# A nanobody interface on a Pseudomonas carrier domain

The surface covered by this nanobody is largely helical. It runs along the N-terminal helix of the target, a carrier domain-containing protein from Pseudomonas, and extends to the end of a central helix and the C-terminal helix.

Target sequence: MVDVVVMKQMIKLEIETVIVAILADKLVVDVDAVTSSARLVEDLGADSLNFLDIALEINCVLGIELPPEGLASIRNVEDLYRVVHQAIAQASV

Starting nanobody: QLQLVESGGGLVQAGGSMRLSCAASRNIVVYGTGWHRQAPGKQRELVAKIGLLTTDYADSVKGRFTISRDNTKNTVYLQMNSLKVEDTAVYYCAAVTEYSDELYWGQGTQVTVSS

Structure prediction before any mutation:
């Protein structure tokens, strides 16, 4: 059904747009620097407090709870997308 | 499972206003949600949708209908103004996640616009 595809694409794109905005704000970088391959520490300058701050903001804005074990595996922006999408998928069951 | 319950439908005169509510059984911030309608003898059509950041409307209702969401109440609203007889339909709330293969549907609420 066309409506399913349209609504799913809107939500998927907007989730990642929100993540980019949170990263840019918390790490004080331009949104253009927040590419999917950008490494959070080496490229964007994140430290341990930034990781916590980012995770808490994502939980708040999206109404989800990121699993602690998933956060340890995050190296770049694409990893963060994956962890967030996985948390959303688990919450939808 | 996600459950959706519509309310607020009824009879209204042309030119009037009505607000529909869709109460969800859980937090729906990361769901794409929307309102569909089905008039007698017609296919179900999307009326309005709301995501995390944006809203969108069918051309036939732009400027007259407003979709909104109250996340503290897990409720999506459809404010319908300047109603026309052509707006007569059963209105359904629908939701989807980025991983859903199908829409979650409510039972529907009848809106009847009389001249």
């Amino acid at each position: 059904m066309v409506d399913v595809v349209v609504m799913k694409q809107m939500i998927k794109l907007e989730i990642e747009t929100v993540i980019v905005a949170i990263l840019a704000d918390k790490l004080v970088v331009d949104v253009d620097a927040v590419t999917s391959s950008a490494r959070l520490v080496e490229d964007l300058g994140a430290d341990s407090l930034n990781f916590l701050d980012i995770a808490l903001e994502i939980n708040c804005v999206l109404g989800i709870e990121l699993p602690p074990e998933g956060l340890a595996s995050i190296r770049n922006v694409e990893d963060l997308y994956r962890v967030v999408h996985q948390a959303i998928a688990q919450a939808s069951v | 499972q996600l459950q959706l319950v519509e309310s607020g439908g009824g009879l209204v005169q042309a030119g009037g206003s009505m607000r529909l509510s869709c109460a969800a059984s859980r937090n729906i911030v990361v769901y794409g949600t929307g309102w569909h309608r089905q008039a007698p003898g017609k296919q179900r059509e999307l009326v309005a949708k709301i995501g995390l950041l944006t809203t969108d409307y069918a051309d036939s209702v732009k400027g007259r209908f407003t979709i909104s969401r109250d996340n503290t109440k897990n409720t999506v609203y459809l404010q319908m103004n300047s109603l026309k007889v052509e707006d007569t339909a059963v209105y359904y709330c629908a939701a989807v996640t980025e991983y859903s293969d199908e829409l979650y549907w409510g039972q529907g609420t009848q809106v009847t616009v009389s001249s």

Each mutant is built on the best design so far, called the template, and compared with it. All structures and outcomes are computed, and none has been confirmed by experiment. Numbering is sequential along each chain and follows no antibody scheme; mutations are always in the binder.

## CDR1 and CDR2 along the N-terminal helix

The first mutant combines G to A at position 32, G to Y at position 34 and L to D at position 53. Both CDR1 glycines only graze the target near M7, whereas L53 in CDR2 rests against target E14, T17 and V18 and bonds to E14 through its backbone. Predicted affinity decreases, and the start remains the template. Y34 reaches M7, but D53 hardly engages the helix, and positions 53 and 54 lose their backbone hydrogen bonds to E14. Repulsion between D53 and E14 is plausible, though that mutation is not isolated.

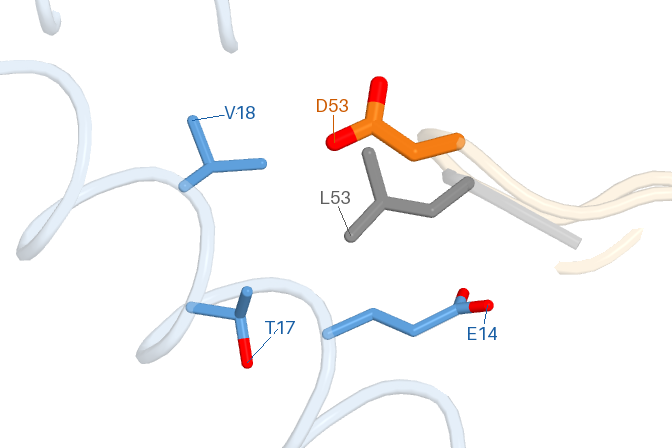
L to D at position 53, with the old side chain in gray, the new one in orange and target E14, T17 and V18 in blue. Here and below, any dashes link polar atoms that lie close in one sampled model; a bond that most other predictions lack is treated as absent in the text.

Another mutant carries Y to Q at position 31, G to K at position 51 and T to Q at position 97. The original residues make only glancing contact: Y31 with target I11 and S92, G51 with M10, I11 and E14, and T97 with K8 and S92. The calculation strongly disfavors this combination. It yields no reliable binding arrangement, so contacts cannot show which mutation is responsible.

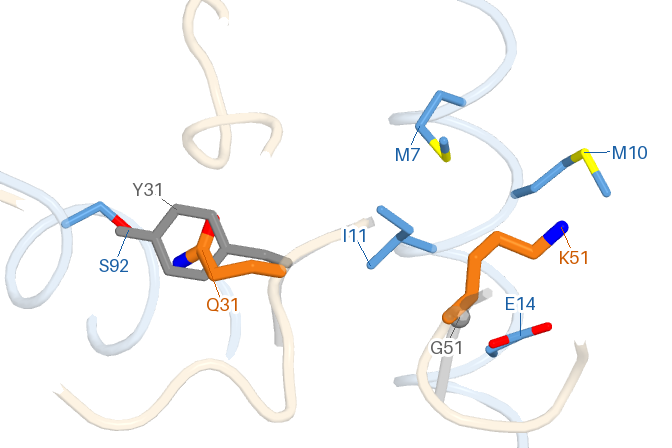
G to K at position 51 and Y to Q at position 31, with target M7, M10, I11, E14 and S92.

## Around the C-terminal helix

In CDR3, Y to N at position 99 replaces a ring that lies against target H85 and A89 and hydrogen-bonds to the H85 backbone. The mutant is predicted to bind more tightly and becomes the template. N99 keeps only the A89 contact, so the contacts do not explain the gain; a smaller residue may simply be easier to accommodate.

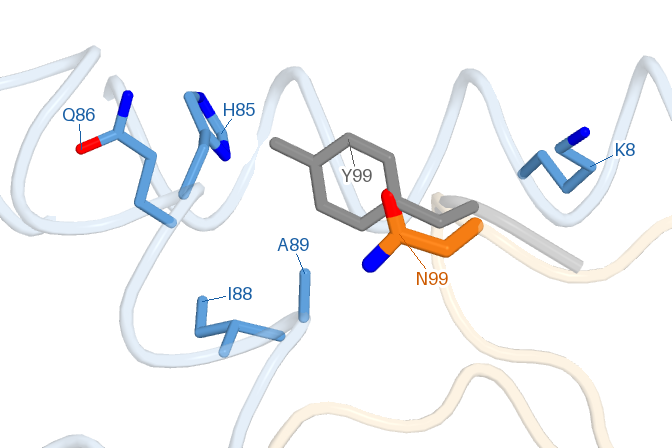
Y to N at position 99, with target K8, H85, Q86, I88 and A89.

Next come V to Y at position 30, L to V at position 52 and V to E at position 96. In the template, V30 meets target I15, L62 and I88, L52 meets I11, E14, I15 and L62, and V96 meets M7 and K8. Predicted affinity is essentially unchanged, and the template stays. Y30 lies against target I64 and I88, V52 keeps only E14, and E96 moves to I11. New hydrogen bonds from binder N27 to the backbone of target L62 and G63 may offset the lost packing.

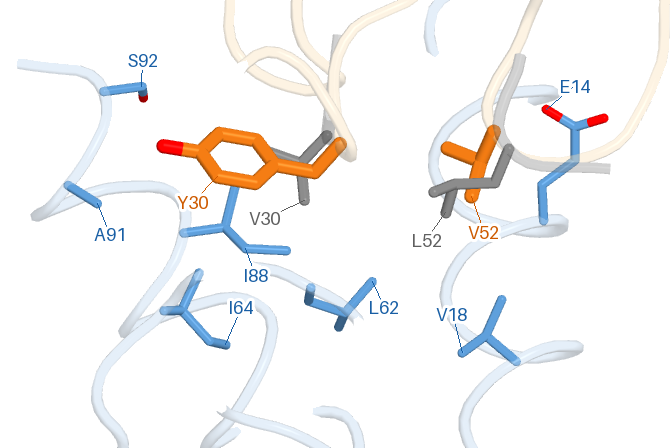
V to Y at position 30 and L to V at position 52, with target E14, V18, L62, I64, I88, A91 and S92.

## The nonpolar surface from M7 to L62

G to M at position 34 adds a side chain where glycine only brushes target M7. The modelled interaction gets stronger, and M34 joins N99 in the template. The flexible, nonpolar methionine settles against M7, which probably outweighs the contacts lost between binder K49 and target M10, and between binder L52 and target I11 and L62.

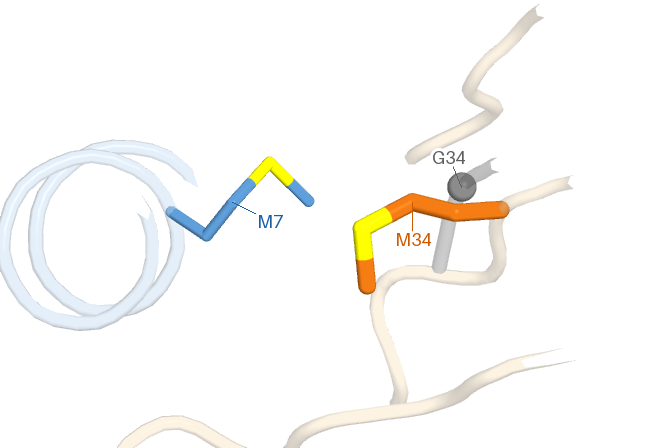
G to M at position 34, with target M7.

L to Y at position 52 alters a residue that sits against target E14 and I15, with its backbone bonded to E14. This mutant is predicted to bind far more weakly. Y52 keeps the backbone bond but turns toward target V18 and V61, hydrogen-bonding to the V61 backbone, while the binder framework picks up target M1 and V2. The ring may be too large for the leucine's site, shifting the whole nanobody.

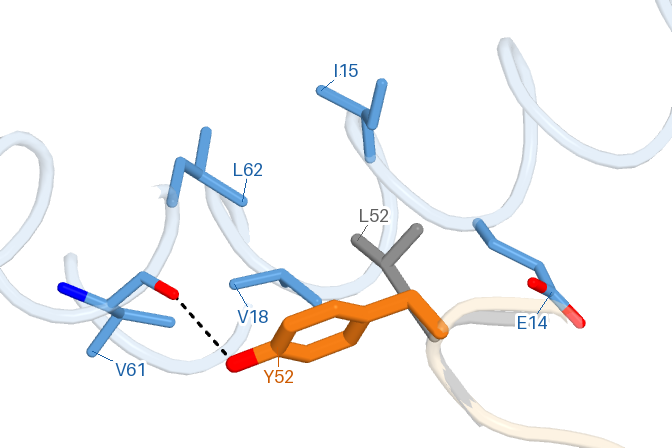
L to Y at position 52, with target E14, I15, V18, V61 and L62.

G to Y at position 32 is combined with M to S at position 34 and E to Y at position 98. Beforehand, G32 skims target M7 and I11, M34 covers M7, and E98 contacts H85 and I88, hydrogen-bonding to the histidine. The modelled interaction gets weaker. Y32 spreads over M7, M10 and I11, and Y98 adds target K12 and bonds to the H85 backbone, but S34 scarcely reaches M7. Losing the methionine or the glutamate could outweigh the added aromatic contact.

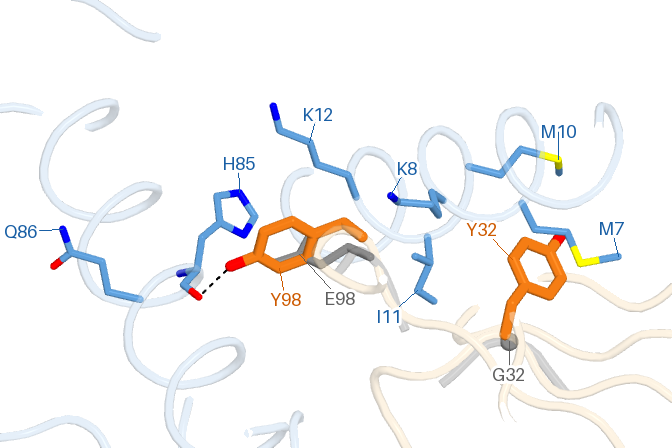
E to Y at position 98 and G to Y at position 32, with target M7, K8, M10, I11, K12, H85 and Q86.

A further mutant has V to R at position 30, M to G at position 34 and S to A at position 100. V30 nestles among target I15, L62 and I88, M34 adjoins M7, and the S100 backbone bonds to K8. Predicted affinity decreases sharply. A100 keeps its bond, but R30 leaves I15 and L62 for target I64 and the G63 backbone, G34 largely releases M7, and binder R26 loses its bond to target A91. A charge in a nonpolar site probably compounds the loss of methionine.

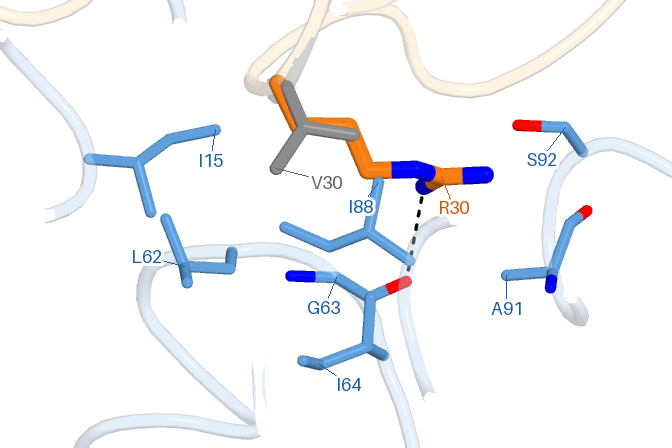
V to R at position 30, with target I15, L62, G63, I64, I88, A91 and S92.

L to F at position 103 enlarges a CDR3 residue that touches target V4. The calculation has no clear preference, and leucine is retained. F103 reaches M7 as well as V4, and binder V96 gains target K8, yet the extra contact brings no evident benefit. Either nonpolar residue seems adequate here.

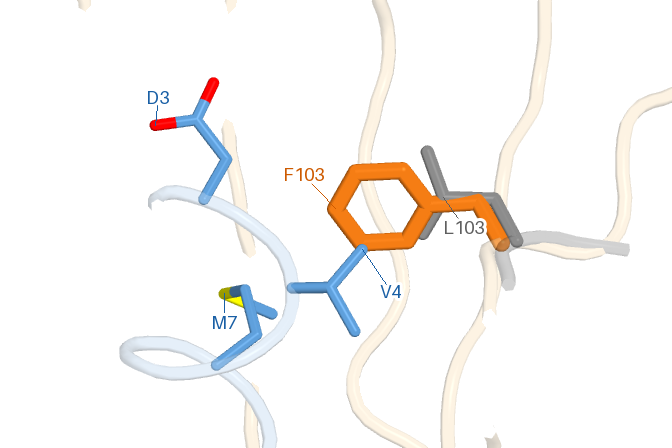
L to F at position 103, with target D3, V4 and M7.

G to L at position 32 comes together with T to V at position 33 and T to S at position 54. G32 is just within reach of target M7 and I11, T33 has no persistent contact, and T54 bonds to E14 through both backbone and side chain. The mutant is predicted to bind better, and all three mutations enter the template. L32 lies against target M7 and M10, V33 stays off the interface, and S54 preserves the E14 bonds. Binder L52 also regains target L62, and N99 bonds to target S92. The leucine's nonpolar packing is a likely contributor, although its effect is not isolated.

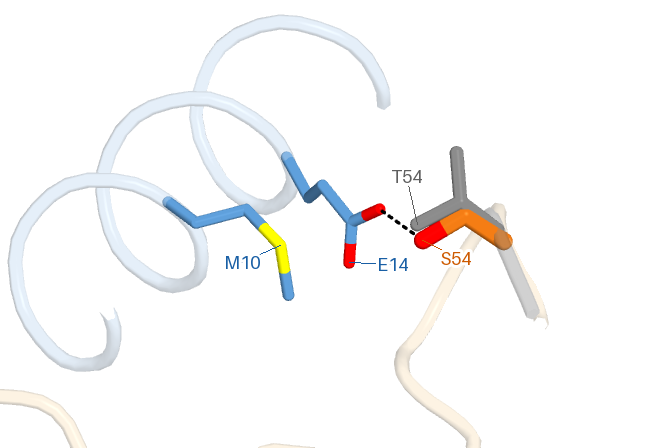
T to S at position 54, with target M10 and E14.

## Contacts with H85, M7 and E14

E to Y at position 98, now made alone, removes the glutamate that bonds to target H85 and leans on H85 and I88. It is disfavored by the calculation. Y98 adds target K12 and I15 and bonds to both the side chain and backbone of H85, but binder S54 loses its backbone bond to E14. Accommodating the ring may therefore disturb CDR2.

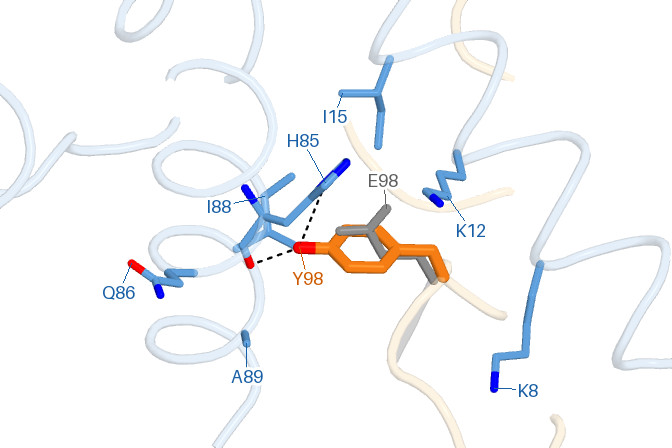
E to Y at position 98, with target K8, K12, I15, H85, Q86, I88 and A89.

M to G at position 34 strips away a side chain resting on target M7. The mutant is predicted to bind about as well, and the template keeps M34. G34 makes no lasting contact, while binder K49 recovers target M10. With L32 now covering M7, the methionine probably matters less than when it was introduced.

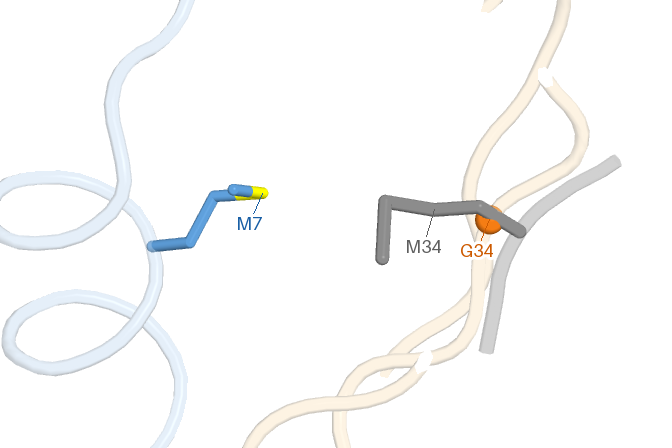
M to G at position 34, with target M7.

S to Y at position 54 replaces a serine whose backbone and hydroxyl both bond to target E14. The modelled interaction holds steady, and serine stays. Y54 keeps the backbone bond and lays its ring against E14, suggesting that packing can substitute for the side-chain hydrogen bond.

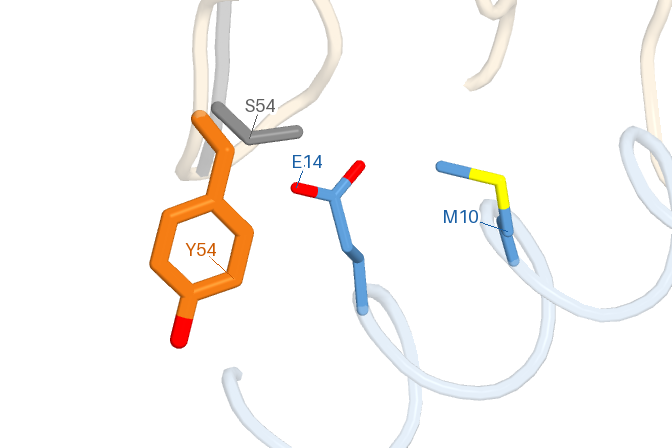
S to Y at position 54, with target M10 and E14.

G to Y at position 51 places a ring where glycine lightly touches target E14. The mutant is predicted to bind much worse. Y51 contacts target I11, E14 and I15, but binder L52 loses its backbone bond to E14, L53 its packing against E14, and V30 its contact with I15. Bulk here seems to pry CDR2 from the helix, consistent with the earlier mutant containing K51.

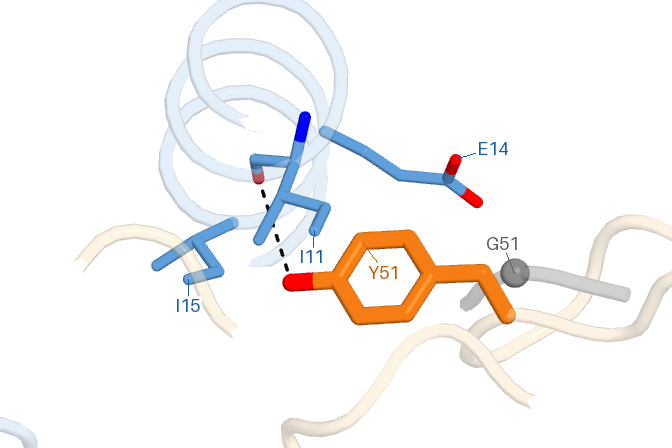
G to Y at position 51, with target I11, E14 and I15.

## Along CDR1

N to S at position 27 shortens a residue that only skirts target L62 and G63. Predicted affinity hardly moves, and the template is unchanged. S27 remains in faint contact with G63, as expected of a peripheral position that contributes little.

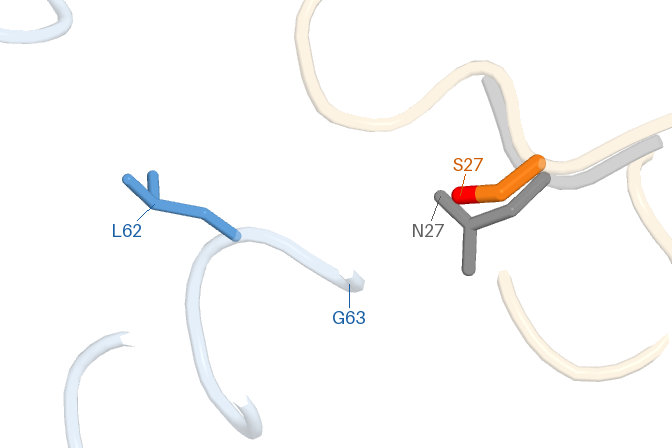
N to S at position 27, with target L62 and G63.

Y to N at position 31 is joined by L to G at position 32 and M to G at position 34. Y31 grazes target S92, L32 covers M7 and M10, and M34 adjoins M7. This mutant is predicted to bind more weakly. N31 and the glycines make only marginal contact, and binder L52 loses target L62, although binder K49 reaches M7 and D101 forms a salt bridge with target K8. Since removing M34 alone is neutral, the cost probably comes from also removing L32, with a possible share from position 31.

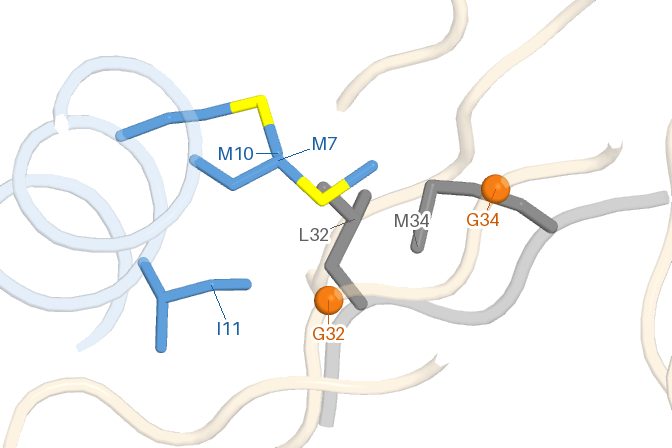
L to G at position 32 and M to G at position 34, with target M7, M10 and I11.

## The interface as a whole

The best design carries L32, V33, M34, S54 and N99. It is predicted to bind far more tightly than the start, with a confidently modelled interface.

Final nanobody: QLQLVESGGGLVQAGGSMRLSCAASRNIVVYLVMWHRQAPGKQRELVAKIGLLSTDYADSVKGRFTISRDNTKNTVYLQMNSLKVEDTAVYYCAAVTENSDELYWGQGTQVTVSS

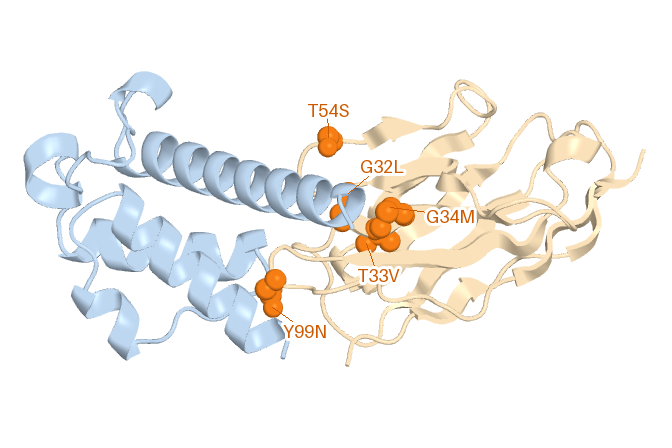
The final complex, with the target in pale blue, the binder in pale orange and side chains that differ from the start as orange spheres.

The predictions favor a binder that holds target E14 with the backbone of positions 52 to 54. This goes with glycine at 51, an aliphatic residue at 52 and leucine at 53, while 54 accepts threonine, serine or tyrosine. They also favor nonpolar cover for target M7 and M10, with leucine at 32 and methionine at 34 apparently overlapping in function at M7. Valine at 30 suits the patch of target I15, L62 and I88, and leucine or phenylalanine at 103 suits target V4. Along the C-terminal helix, glutamate at 98 and asparagine at 99 are preferred.

The calculation disfavors tyrosine at 51, 52, 98 and 99, even where it adds contacts. Aspartate at 53, arginine at 30, lysine at 51 and glycine at both 32 and 34 also appear best avoided, although the evidence against the charged residues comes only from combined mutations.